A glycine in one of the target's loops, having no side chain, leaves its backbone open to hydrogen bonds from an approaching binder. Beside it lie strands that mix methionines and an isoleucine with small polar residues. The target is a SmpA/OmlA domain-containing lipoprotein from Lysinibacillus, possibly just one domain of it, and the binder is a nanobody. None of these nanobodies was made or assayed, so every structure and every effect on binding is a prediction.

The target sequence is: MIPNSPLQSILILMSIGNCTIVQFNKLENGMTKDQVFEILGGEGAVISESGDVVMYSYNGKSLGANASLMFQGSKLMNKTQMVLEYM

The starting nanobody is: EVQLVESGGGLVQAGGSLRLSCAASGSISTVFQQRWYRQAPGKQRELVASIQADGYTQYVDSVKGRFTISRDNAENTLYLQMNSLKPEDTAVYYCWDYAFNGGFLQYWGQGTQVTVSS

Co-folded model of the target and the binder:
């Protein structure tokens, strides 16, 4: 939603669009948060932080579409998706 | 072992309303998405509504404007408010959670019957 920019200027962030399967497939384990956020167009919703593990959720376009990511030690360690579309 | 338990189903006349609830009977560490599904007699189970971890909701077209999915985080309870019910809404309704608990896992409820009479 809100980008990590200091000048967010707006609530509108349209900044994070729906995650697509094309974006999701570009993700690789071992990527940093910055790399992942650039590919996905922003920071997803943080749904859990415990120790060095952080979990993010990204919405997709279709009913039920989601990408779920787990970072450990600031590196992507697991990714899953449901029903993401190409566009 | 987490179990999801639905409640609030029943018999209602067309045009009426029901509110379904779904509560977990155990500890779920991290929930990414929750859904309501329904299954009418002789039909395949269909996805009715979803709510993402950030609160974003989506619906199947046939229930848009009539059904509302919501979550009370303090009560750890998922709801489906069903208004303007039609006989076609008759089905067993199931809640579903997608969560991380040592792995990405899905949890299903046992279902609650909704019957809408003409």
């Amino acid at each position: 939603m809100i980008p990590n920019s200091p000048l967010q200027s707006i609530l509108i962030l349209m900044s994070i669009g729906n995650c697509t399967i094309v974006q999701f497939n570009k993700l690789e384990n071992g990527m940093t948060k910055d790399q992942v956020f650039e590919i996905l167009g922003g920071e997803g919703a943080v749904i859990s932080e415990s120790g060095d593990v952080v979990m993010y959720s990204y919405n997709g376009k279709s009913l039920g579409a989601n990408a779920s990511l787990m970072f450990q030690g600031s590196k992507l360690m697991n990714k899953t998706q449901m029903v993401l579309e190409y566009m | 072992e987490v179990q999801l338990v639905e409640s609030g189903g029943g018999l209602v006349q067309a045009g009426g309303s029901l509110r379904l609830s779904c509560a977990a009977s155990g500890s779920i560490s991290t929930v990414f998405q929750q859904r309501w599904y329904r299954q009418a007699p002789g039909k395949q189970r269909e996805l009715v509504a979803s709510i993402q971890a950030d609160g974003y909701t989506q619906y199947v077209d046939s229930v848009k404007g009539r059904f509302t999915i919501s979550r009370d985080n303090a009560e750890n309870t998922l709801y489906l408010q069903m208004n303007s019910l039609k006989p076609e809404d008759t089905a067993v309704y199931y809640c579903w959670d997608y969560a991380f608990n040592g792995g990405f896992l899905q949890y299903w409820g046992q279902g609650t019957q909704v019957t809408v009479s003409s």

Residues are numbered sequentially along each chain, without an antibody numbering scheme. The loop glycine is target G64, and its backbone initially forms hydrogen bonds with binder Q33, R35, S50 and Q58. Binder F32, F100 and F104 lie against the target's strands. Each step alters the best design so far and is compared with it.

The first step combines F32T in CDR1, Y56R in CDR2 and F100Y in CDR3, and the calculation strongly disfavors it. Binder F32 had covered target I47, M55 and S68, Y56 had rested against target N59, and F100 had met target M55 and M70. The variant has no reliable docked position. Shrinking one ring, trading another for a charge and placing a hydroxyl near methionines could each be costly, but their effects cannot be separated.

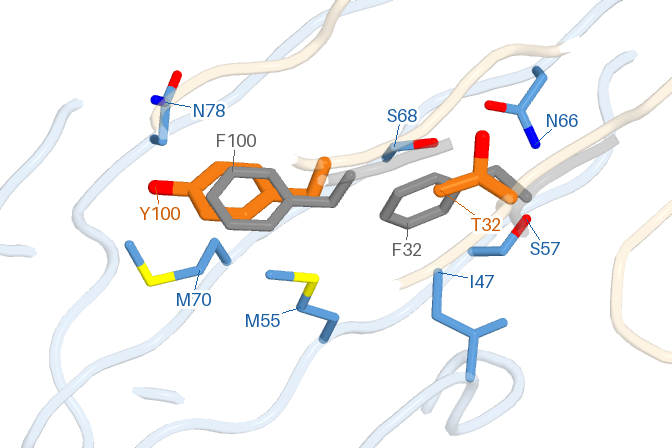
F32T and F100Y near target I47, M55 and M70, with old side chains in gray, new ones in orange and target residues in blue. The close-ups each come from a single predicted structure, whose polar contacts are dashed; the text follows the consensus of the predictions, so the two can differ.

D54E, Q58N and Y59F, all in CDR2, come next and are also heavily disfavored. Binder D54 had hydrogen-bonded to target N59, Q58 had bonded to the backbone of target K61, S62 and G64, and Y59 had only grazed target L63. No dependable complex emerges. Hydrogen bonds are sensitive to distance, so lengthening or shortening a side chain by one carbon may matter even when its chemistry is preserved.

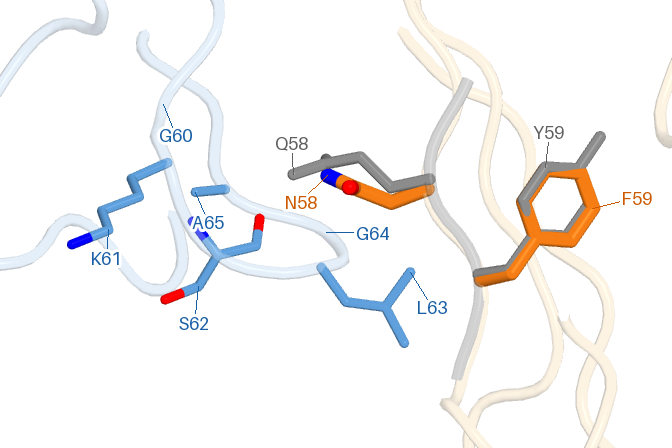
Q58N and Y59F, overlaid on the earlier pose, beside target K61, S62, L63 and G64.

The third step makes F32H, Q33H and F104R, which the calculation disfavors by a wide margin. The model cannot place this variant with confidence. Besides changing the residue that bonds to target G64, it replaces two nonpolar rings, including binder F104 over target S68, N78 and T80. Histidine and arginine are harder to bury than phenylalanine, which may contribute.

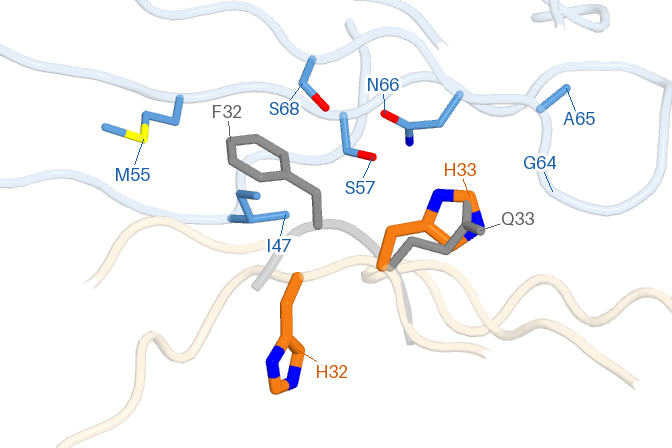
F32H and Q33H, overlaid on the earlier pose, near target I47, M55 and G64.

Q33N is then tried alone and is strongly disfavored. The binder's glutamine had touched target G64 and bonded to its backbone, while the asparagine variant has no settled pose. This substitution is enough to upset the prediction for the starting design, although the contacts do not reveal whether the lost bond or something about asparagine itself is responsible.

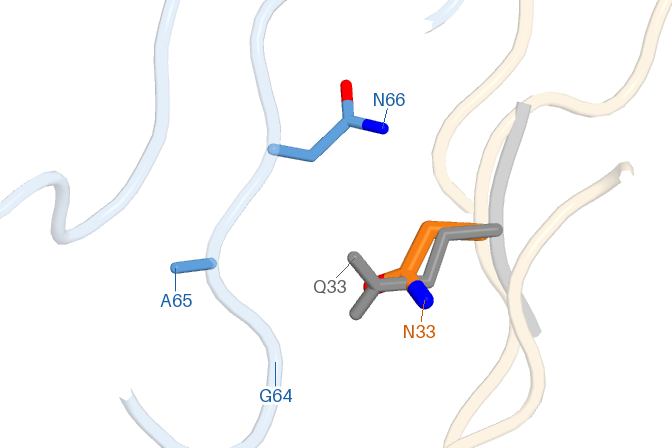
Q33N beside target G64, A65 and N66.

Next come Q33T, R35Y and Q52I, a set the calculation sharply disfavors. Binder Q33 and R35 had bonded to target G64, and Q52 to target N66 and the backbone of A65. With all three replaced, the docking becomes uncertain. Isoleucine's side chain cannot form hydrogen bonds, and so much change along one polar patch plausibly leaves target groups without partners.

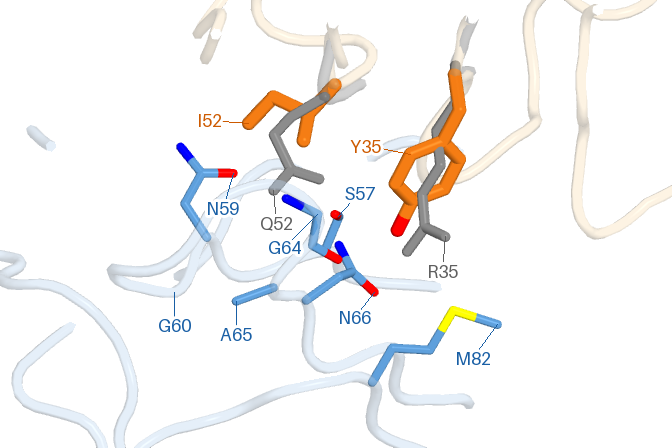
Q52I and R35Y, overlaid on the earlier pose, near target G64, A65 and N66.

Pairing Y59L with F104S also gives a strongly disfavored design. Binder Y59 had been marginal to the interface, whereas F104 had spread across target S68, N78 and T80. No credible pose remains. Serine cannot cover the area of a ring, making F104S the likelier cause, though Y59L could affect the nanobody's own structure.

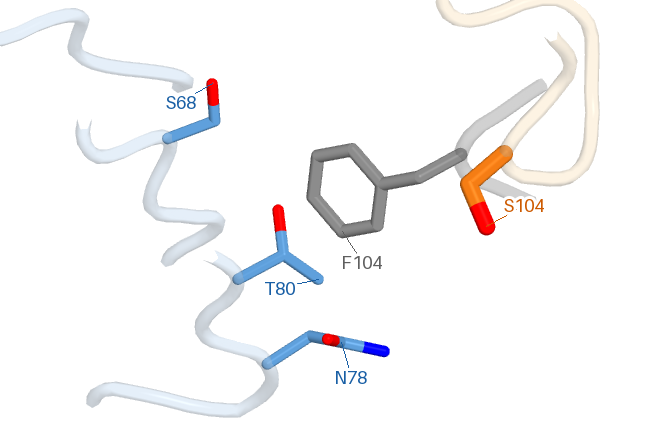
F104S, overlaid on the earlier pose, facing target S68, N78 and T80.

The seventh step joins A53S to Y98F, and the calculation heavily disfavors the pair. Binder A53 had leaned on target I47, while Y98 had bonded to target T80 and touched M82. One substitution adds a hydroxyl beside a hydrocarbon, and the other removes a hydroxyl that had a partner. Either might account for the lack of a well-defined complex.

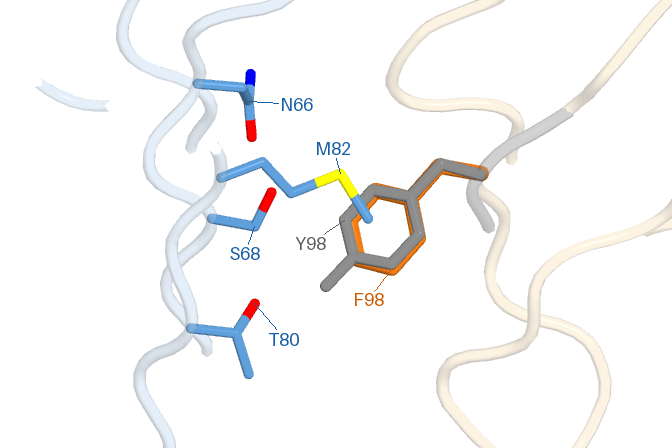
Y98F, overlaid on the earlier pose, near target T80 and M82.

V31I, Q33Y and Y98F follow. This combination is favored by the calculation and becomes the best design so far. Binder I31 only brushes target I47, as the valine did. Y33 gives up the bond to target G64, instead bonding to target S57 and lying against N66 and M82. F98 no longer bonds to target T80 but makes close contact with both T80 and M82.

The interface adjusts around them: binder Q52 gains target I47 and a bond to S57, while binder T30 and S50 lose their bonds to target S48 and G64. No single substitution can claim the gain, but the original hydrogen bonds at binder positions 33 and 98 are evidently dispensable in this setting.

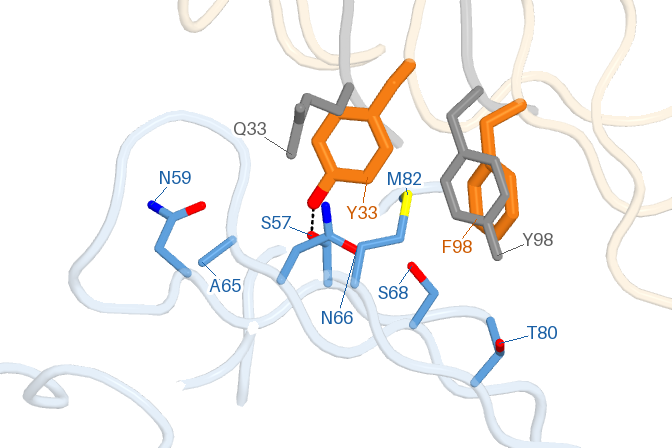
Q33Y and Y98F among target S57, N66, T80 and M82.

On this new background, F32Y with F104W is strongly disfavored. Binder F32 had still covered target I47, M55 and S68, and F104 had extended over target S68, L69, N78, K79 and T80. The variant finds no trustworthy pose. Both replacements are larger and carry a polar group, so aromatic character alone may not be enough to fit these surfaces.

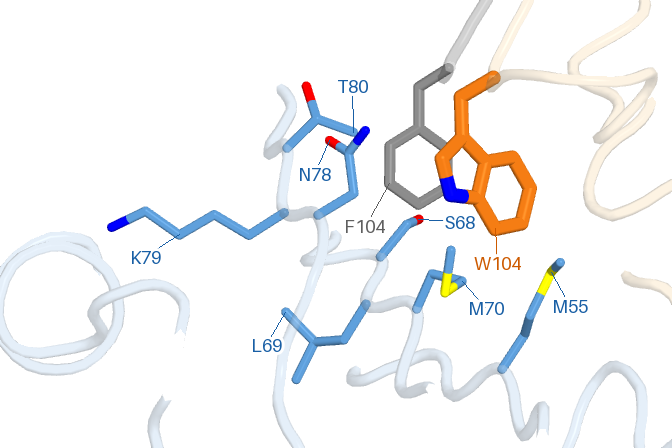
F104W, overlaid on the earlier pose, near target S68, L69, N78, K79 and T80.

The tenth step is D54N alone, which the calculation favors, and it is carried forward. Both the aspartate and the asparagine merely skim target A45, so the contacts do not explain the gain. Asparagine keeps nearly the same shape, drops the negative charge and can donate hydrogen bonds. A neutral group may simply be easier to hold at this edge of the interface.

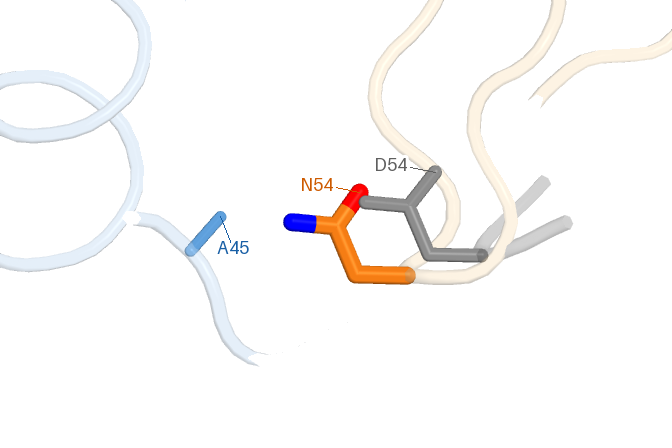
D54N next to target A45.

F32H, Y56W and F100Y together are disfavored by a large margin. Binder F32 and F100 had shared target M55, with F100 also reaching M70 and N78, and Y56 had rested on target N59. The binding position is no longer well predicted. Added polarity around the methionines is a possible cause, as is the bulk of tryptophan.

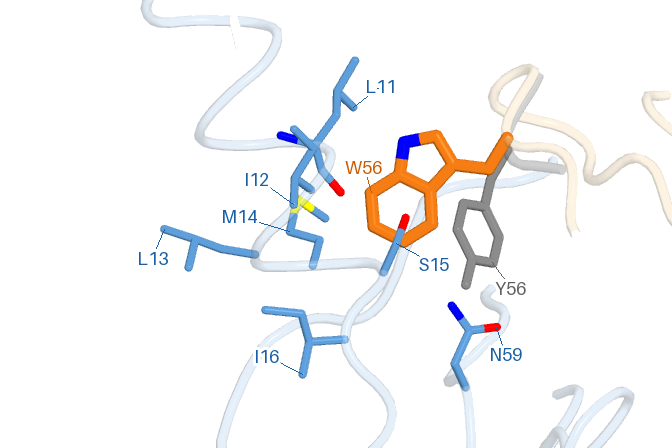
Y56W, overlaid on the earlier pose, near target L13, I16 and N59.

The next step makes F32L and Y33S. The calculation favors it, giving a new best design so far. Binder L32 keeps target I47 and M55 but lets go of S68. S33 has no persistent target contact, so the tyrosine's bond to target S57 is gone, and binder T30 also leaves target M55. In exchange, binder N54 bonds to the backbone of target V46 and touches I47, and binder Y56 reaches target S9 in a helix. Smaller CDR1 side chains may let CDR2 settle closer, though the contribution of each substitution is unknown.

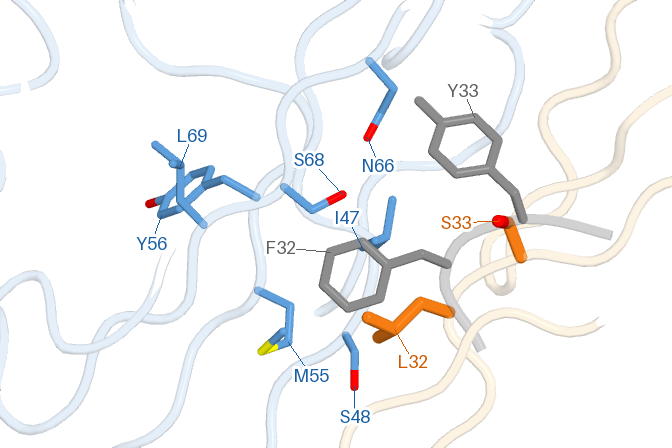
F32L and Y33S near target I47, M55, N66 and S68.

G102V and F104W, both in CDR3, make a strongly disfavored pair. Binder G102 had lain at the fringe of target N78, which F104 also contacted. The variant cannot be docked convincingly. Valine restricts the backbone shapes available to glycine and tryptophan needs more room, so either could disturb the loop.

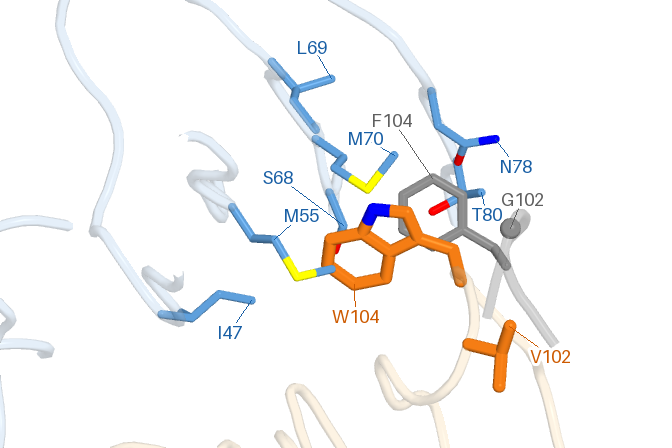
F104W and G102V near target M70, N78 and T80.

The calculation likewise heavily disfavors A53F with Q58N. By this stage binder A53 had only slight contact with target I47, and Q58 lay against target L63. The pose is again unresolved. Light contact does not guarantee room for a phenyl ring, and the shorter amide may fall away from the target's leucine.

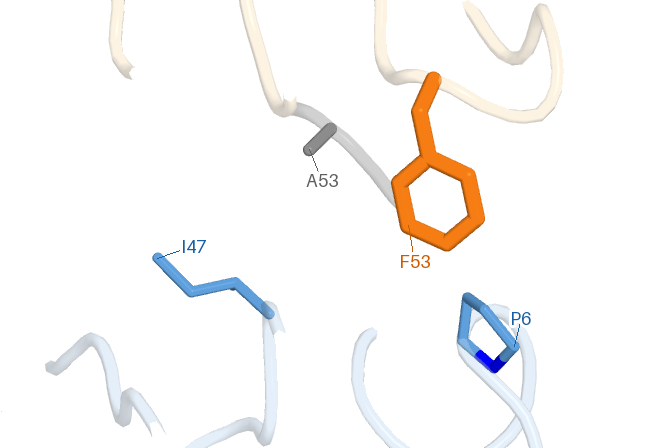
A53F near target P6 and I47.

T30I with F104W is strongly disfavored as well. Here a pose is retained, with binder I30 just grazing target S48, as the threonine did. W104 keeps the phenylalanine's partners, adds target M70 and bonds to the backbone of target K79. These contacts do not explain the result, and they show that a richer interface on paper need not improve predicted binding. Every variant carrying F104W has fared badly, although it has always had a companion substitution.

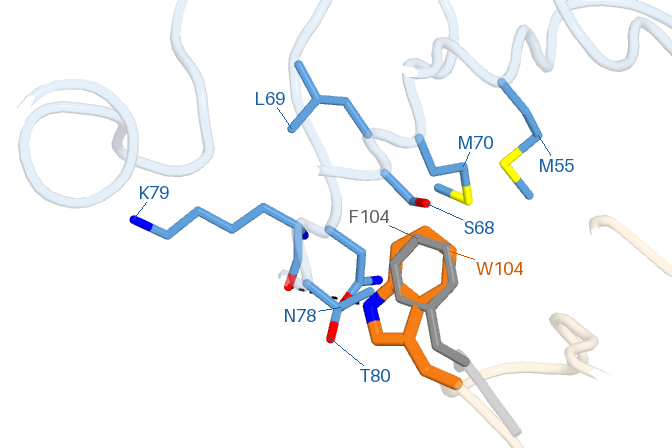
F104W against target S68, M70, K79 and T80.

The sixteenth step is the single reversion L32F, and the calculation sharply disfavors it. Binder L32 had fitted against target I47 and M55, and restoring the ring leaves no reliable complex. Phenylalanine was accommodated alongside binder Q33 and Y33, so the preference for leucine appears to depend on context, perhaps on the arrangement adopted with S33.

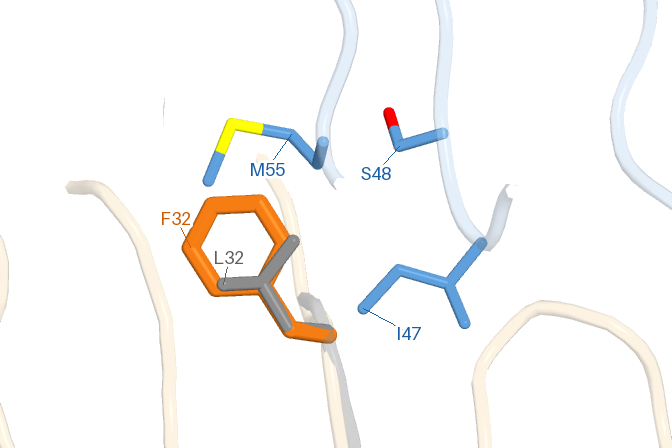
L32F, overlaid on the earlier pose, beside target I47, S48 and M55.

L32F, R35E and N54S are then combined, and the result is strongly disfavored. Binder R35 had bonded to the backbone of target G64, and N54 to target S9 and the backbone of N4 and V46. The variant has no convincing pose. Glutamate reverses arginine's charge and serine lacks asparagine's reach, but L32F was damaging by itself, so the cost of the other two is unknown.

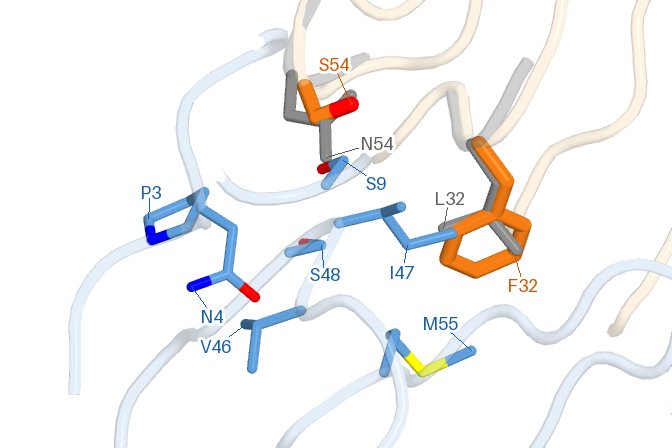
N54S and L32F, overlaid on the earlier pose, near target N4, S9, V46, I47 and M55.

The best design overall comes from the twelfth step and carries V31I, F32L, Q33S, D54N and Y98F. The calculation strongly favors it over the starting nanobody and models its interface with confidence.

The final sequence is: EVQLVESGGGLVQAGGSLRLSCAASGSISTILSQRWYRQAPGKQRELVASIQANGYTQYVDSVKGRFTISRDNAENTLYLQMNSLKPEDTAVYYCWDFAFNGGFLQYWGQGTQVTVSS

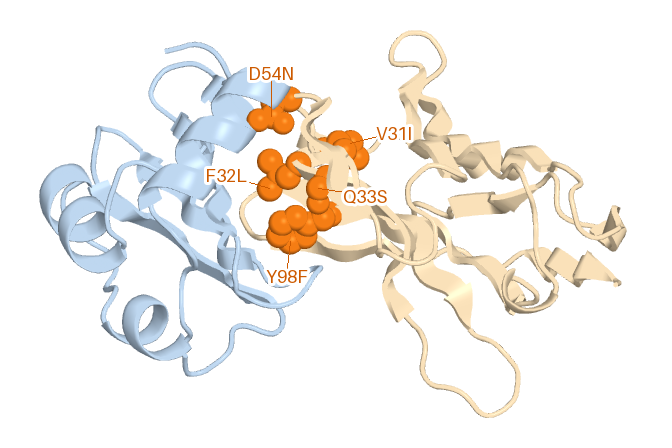
The final complex, with the target in pale blue, the binder in pale orange and side chains that differ from the start as orange spheres.

Against this target, the predictions favor nonpolar side chains of well-matched size across the strands. Binder L32 covers target I47 and M55, F100 covers M55, M70 and N78, and F104 spans S68, L69 and N78 to T80. Binder W96 and F98 meet at target M82. Position 33 can be a small serine with no steady contact, provided it is paired with leucine at 32.

Around that patch, the predictions favor hydrogen-bonding side chains. Binder R35 engages the backbone of target G64, Q52 bonds to target S57, and a neutral N54 links target N4, S9 and V46. Binder Y56 bonds to target N59 while lying along helical S9, I10 and L13, and binder L47, Q58 and V60 surround target L63.

The clearest substitutions to avoid are Q33N in the starting design and L32F in the final one. On weaker evidence, drawn only from combined changes, the predictions also argue against polar residues at binder position 32, tyrosine at 100, asparagine at 58, and tryptophan, arginine or serine at 104.